The binder covers a patch of a homolog of the phage PhiH1 repressor protein from Halobacterium salinarum, made up of a short helix, neighboring loops and nearby strands.

Target: MVREHSAWLRALDERLLEHLHEAGESNPMLMAEHPRFEEVGISSGQIRERCLQLADAGLAGMTGKGWFDVTTWGQQYLDVKVDSRHQPRRVL

Starting binder, a 71-residue minibinder: SETAYELLARFMRRFHRAGGMPDEAEAEQLQLLKMDKAAKTDEAKARVYAEAREFVDRWREELEEAERRAQ

Co-folded model of the target and the binder:
């Protein structure tokens, strides 16, 4: 596994988890047609592979044949990543 | 307001929870999703939404029957 090149995979995984959280359980075919994945140029097959990896890590869960949702652990993962970002300085 | 994508996704999720969408319905829905993605103007989006609504209406009875069987 090429760990130095995982930043783009991590960004894609986060986008997938965010999508599942916002849109609810979904499948790779449905996700591939969502506008948020248009500029990435990713196929439903690649989305499927990432979802399976997320499920193996416990961040997503399979809710049926080929369907996925975000888990509580996946939501916690997202919350930590969002909280690590700097917020705009408040104007006093 | 609801987009065609949101309408179709919600409908597909109901079918999924009820045991799965028939192949014919799934193929028609995929075509509508591709049309929505390709639609770049408000007018084109509105036309796709109208077609998605008609699709949902055509399959509503089958969905409701599937939901009753799943209870």
């Amino acid at each position: 596994m090429v760990r130095e090149h995982s930043a783009w995979l991590r960004a894609l995984d986060e986008r997938l988890l965010e999508h599942l959280h916002e849109a609810g359980e979904s499948n790779p075919m449905l996700m591939a047609e969502h506008p948020r994945f248009e500029e990435v140029g990713i196929s439903s097959g690649q989305i499927r592979e990432r979802c399976l990896q997320l499920a193996d890590a416990g961040l997503a869960g399979m809710t049926g044949k080929g369907w996925f949702d975000v888990t509580t652990w996946g939501q916690q993962y997202l919350d930590v990543k969002v909280d690590s970002r700097h917020q705009p300085r408040r104007v006093l | 307001s609801e987009t065609a994508y949101e309408l179709l996704a919600r409908f597909m999720r109901r079918f999924h929870r009820a045991g799965g969408m028939p192949d014919e319905a799934e193929a028609e829905q995929l075509q509508l999703l591709k049309m929505d993605k390709a639609a770049k103007t408000d007018e084109a989006k509105a036309r796709v939404y109208a077609e998605a609504r008609e699709f949902v209406d055509r399959w509503r009875e089958e969905l409701e029957e599937a939901e009753r069987r799943a209870q």

The binder's first helix lies across the target's Glu25, Leu30 and Trp67, while its second runs past Met29, Glu33 and Glu38. All structures and outcomes here are computed, not measured in the lab.

The first step changes glutamate 26 to aspartate and leucine 30 to glutamine, both in the binder's second helix, and is predicted to weaken the interaction. Gln30 lies against the target's Met29, which leucine only grazed, but the shorter Asp26 loses glutamate's contact with it. A polar amide may be a poor partner for methionine.

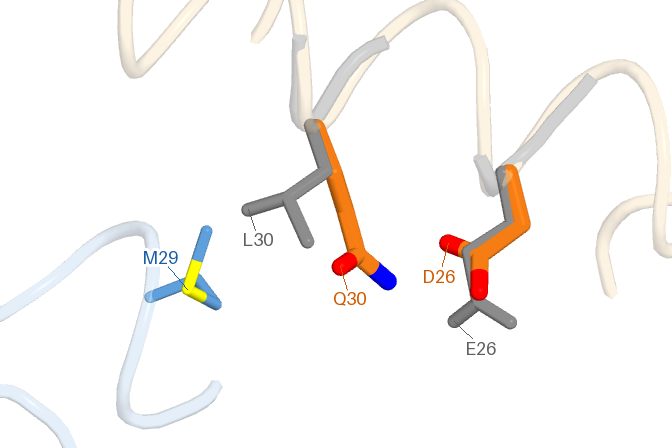
Glutamate 26 to aspartate and leucine 30 to glutamine by target Met29, with the old binder overlaid on the new pose (old side chains gray, new orange, target blue). Only one of the repeated predictions is pictured each time, with dashes for its possible hydrogen bonds; a bond that most other predictions lack is treated as absent in the text.

Next comes arginine 13 to glutamine, in the first helix, and my guess from the model is that it strengthens binding. Both side chains hydrogen-bond to the backbone of the target's Ala23 and Glu25 and rest on Trp67, so the contacts don't explain the gain. Perhaps a shorter, neutral donor does that job more easily. Gln13 is carried forward.

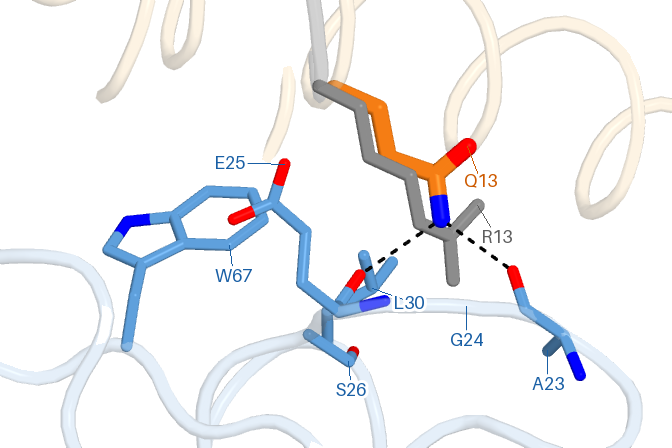
Arginine 13 to glutamine near target Ala23, Glu25 and Trp67.

Incorporating lysine 34 to arginine and glutamate 51 to leucine is expected to reduce affinity. The binder's His16 gains a hydrogen bond to the target's Thr63, but Arg34 drops lysine's salt bridge to Glu33, which may be the cost. Position 51, in the third helix, has no lasting target contact either way.

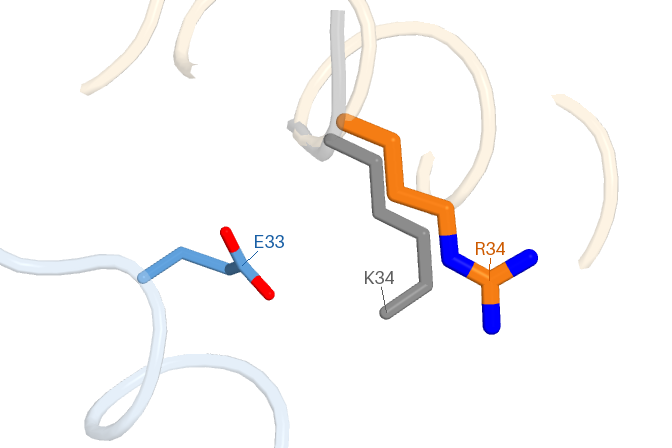
Lysine 34 to arginine beside target Glu33.

Combining alanine 9 to valine, histidine 16 to glycine and lysine 34 to arginine is predicted to be very unfavorable, leaving no reliable docking. Ala9 sat against the target's Leu30, while His16 hydrogen-bonded to Glu25 and the Thr63 backbone and leaned on Trp67. Glycine offers no side chain and tends to loosen helices, making it my main suspect.

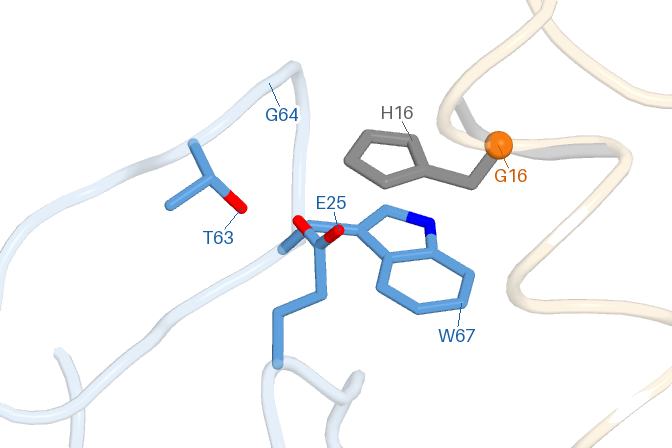
Histidine 16 to glycine, overlaid on the earlier pose by target Glu25, Thr63 and Trp67.

When methionine 12 to tryptophan and glutamine 13 to phenylalanine are modeled, the complex is badly destabilized and its arrangement becomes uncertain. Both original residues touched the target's Trp67. Two large rings may crowd it, and phenylalanine cannot make glutamine's hydrogen bonds.

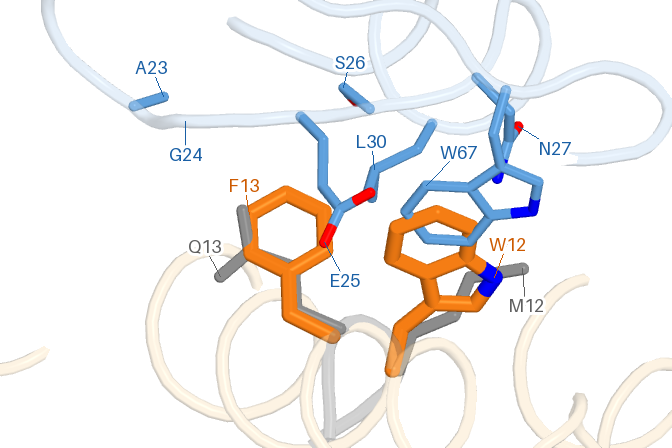
Methionine 12 to tryptophan and glutamine 13 to phenylalanine, overlaid on the earlier pose near target Glu25 and Trp67.

The alanine 44 to glutamate variant seems, in the model, no different as a binder. Neither residue engages the target from this third-helix position, and the change is not kept.

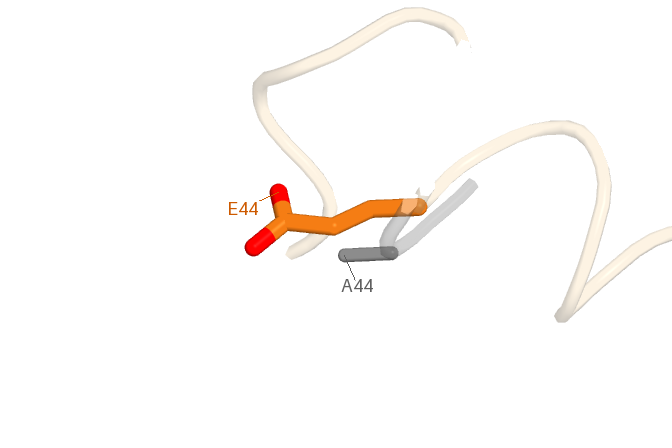
Alanine 44 to glutamate, with no target residue close enough to draw.

The thing to know about methionine 12 to alanine, glutamate 26 to glutamine and lysine 34 to arginine is that together they strengthen the predicted interaction. Ala12 still meets the target's Trp67, and the binder's His16 now also reaches Gly64, perhaps because the helix settles closer. Gln26 brushes the target's Met29, which Glu26 had stopped touching, and this time Arg34 keeps the Glu33 salt bridge. Credit can't be divided, and all three join the best design so far.

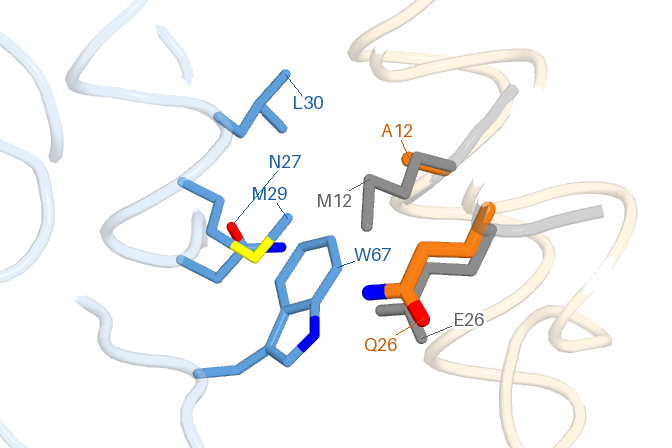
Methionine 12 to alanine and glutamate 26 to glutamine near target Trp67 and Met29.

With glutamine 13 to tyrosine, histidine 16 to valine and arginine 17 to lysine, I expect much weaker binding, as the model finds no convincing placement. All three original residues engaged the target's Glu25, Arg17 through a salt bridge. Lysine keeps the charge, but valine's side chain cannot hydrogen-bond, and tyrosine may be too bulky to replace the amide.

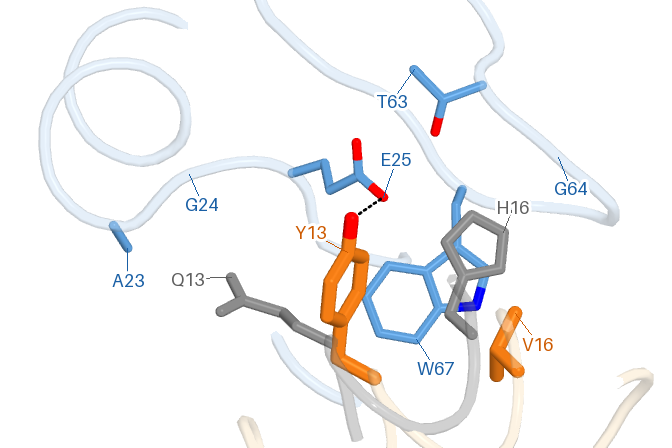
Glutamine 13 to tyrosine and histidine 16 to valine near target Ala23, Glu25 and Trp67.

Incorporating alanine 44 to glutamate, now into the updated design, leaves predicted affinity about the same. The position again lies clear of the target, and alanine stays.

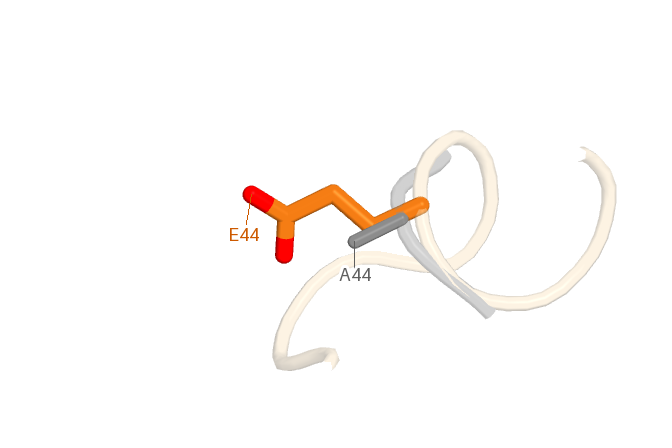
Alanine 44 to glutamate, with no target residue in range.

Changing tyrosine 5 to serine, alanine 9 to methionine and leucine 33 to histidine is computed to be strongly unfavorable, with no dependable pose. All three original residues touched the target's Leu30. Tyr5 also hydrogen-bonded to its backbone and lay along Glu33 and His34. Serine is probably too short for that, and histidine makes a greasy contact more polar.

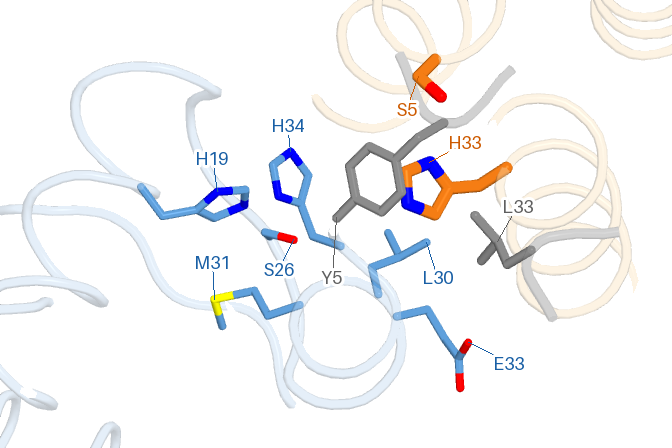
Tyrosine 5 to serine and leucine 33 to histidine near target Leu30, Glu33 and His34.

When histidine 16 to isoleucine and leucine 30 to threonine are modeled, the complex is severely destabilized and cannot be placed with confidence. Isoleucine lacks the ring nitrogens that suit the target's Glu25 and Thr63. Threonine offers less hydrophobic surface to its Met29, on which the binder's Leu30 had come to rest.

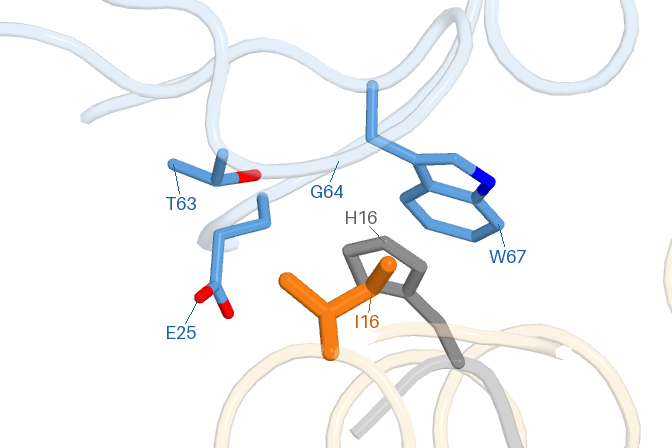
Histidine 16 to isoleucine among target Glu25, Thr63, Gly64 and Trp67.

The variant with tyrosine 5 to leucine and glutamine 26 to leucine looks a far weaker binder in the model, with no trustworthy docking. Gln26 only skimmed the target's Met29, so I suspect position 5, where leucine supplies neither tyrosine's flat ring nor its hydroxyl.

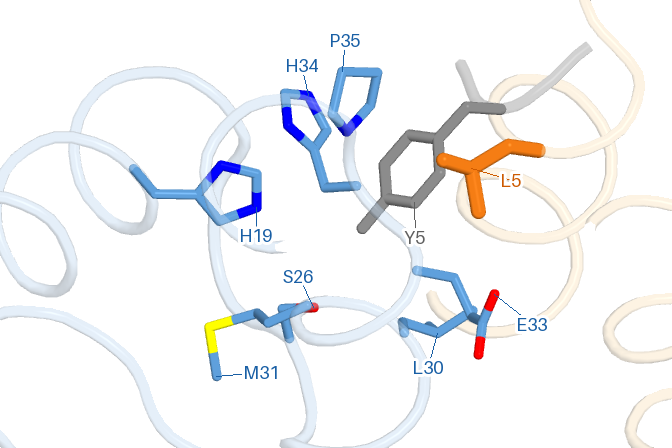
Tyrosine 5 to leucine near target Leu30, Glu33 and His34.

Taken together, histidine 16 to phenylalanine, leucine 30 to alanine and lysine 37 to serine sharply weaken the predicted interaction, leaving the pose unresolved. Phenylalanine keeps a ring but no hydrogen bonding, and alanine likely falls short of the target's Met29. Serine cannot replace Lys37, which reached from the second helix to the target's Ala32 backbone and formed a salt bridge with Glu33.

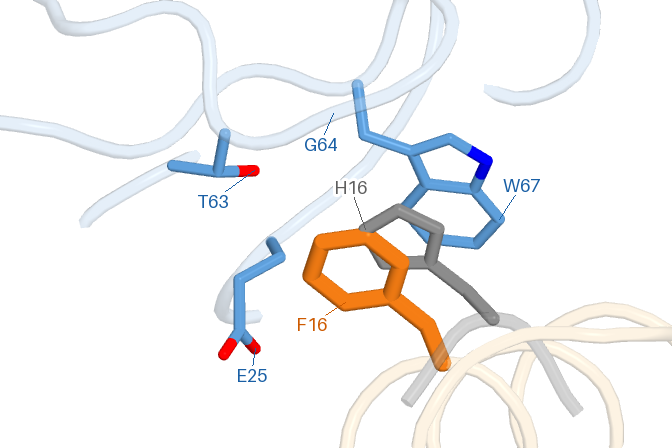
Histidine 16 to phenylalanine by target Glu25, Thr63 and Trp67.

For tyrosine 5 to tryptophan, leucine 33 to lysine and lysine 37 to histidine, my guess from the prediction is far weaker binding, and no clear pose emerges. Tryptophan is aromatic but larger, with its donor placed differently. Lysine brings charge against the target's Leu30, while a mostly neutral histidine would pair poorly with its Glu33.

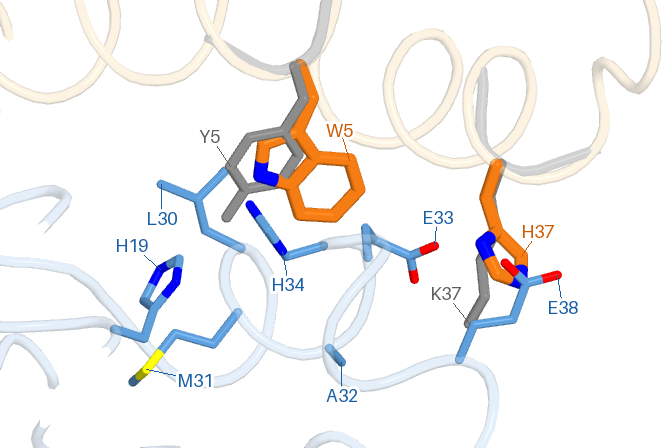
Tyrosine 5 to tryptophan and lysine 37 to histidine, overlaid on the earlier pose near target Leu30, Glu33 and Glu38.

Incorporating alanine 12 to phenylalanine and histidine 16 to phenylalanine should, by the model, greatly reduce affinity, and the docking is again unreliable. This plausibly combines crowding at the target's Trp67 with the loss of histidine's hydrogen bonds.

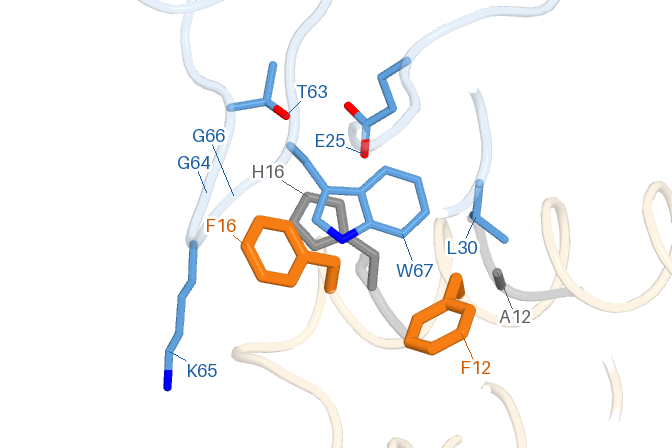
Alanine 12 and histidine 16, each to phenylalanine, near target Glu25, Thr63 and Trp67.

Pairing glutamine 29 to methionine with leucine 30 to phenylalanine is predicted to be favorable, and both are kept. The binder's Phe30 spans the target's Met29, Leu30 and Glu33, where leucine reached only Met29. The binder's Ala9 and Leu33 let go of the target's Leu30, while Tyr5 picks up the target's His19. Binder position 29 makes no lasting target contact before or after, so the broader ring is the likelier cause, though it is not tested alone.

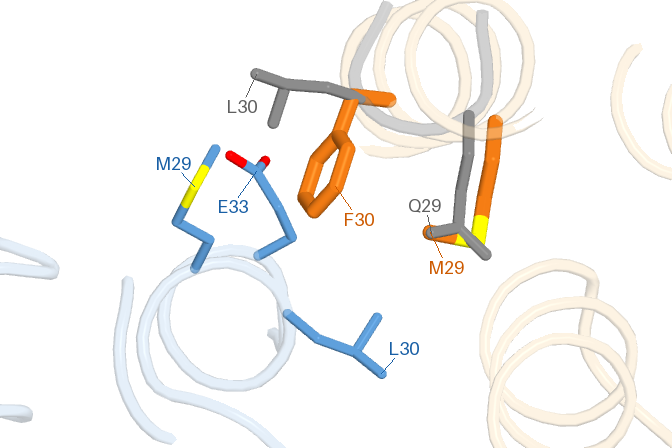
Glutamine 29 to methionine and leucine 30 to phenylalanine near target Met29, Leu30 and Glu33.

That gives the best design overall, with a confidently modeled interface and far better predicted binding than the start. It carries Ala12, Gln13, Gln26, Met29, Phe30 and Arg34.

Final binder: SETAYELLARFAQRFHRAGGMPDEAQAEMFQLLRMDKAAKTDEAKARVYAEAREFVDRWREELEEAERRAQ

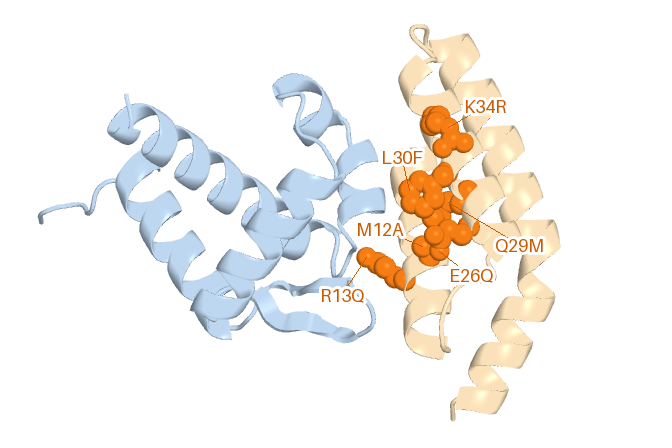
The whole final complex, target pale blue and binder pale orange, with side chains that differ from the start as orange spheres.

For this target, the predictions favor polar side chains around its Glu25: binder Gln13 for the loop backbone, His16 bridging to Thr63 while lying on Trp67, and Arg17 for the charge. A small residue at binder position 12 suffices against Trp67. Along the target's short helix, they favor Tyr5 for both packing and hydrogen bonding, a large hydrophobic ring at binder position 30, leucine at 33, and Lys37 against the acidic Glu33 and Glu38.

They disfavor replacing the binder's Tyr5 or His16, putting bulky aromatics at 12 or 13, and using small or polar residues at 30. Those warnings all come from combined changes, so the blame on any one position remains an inference.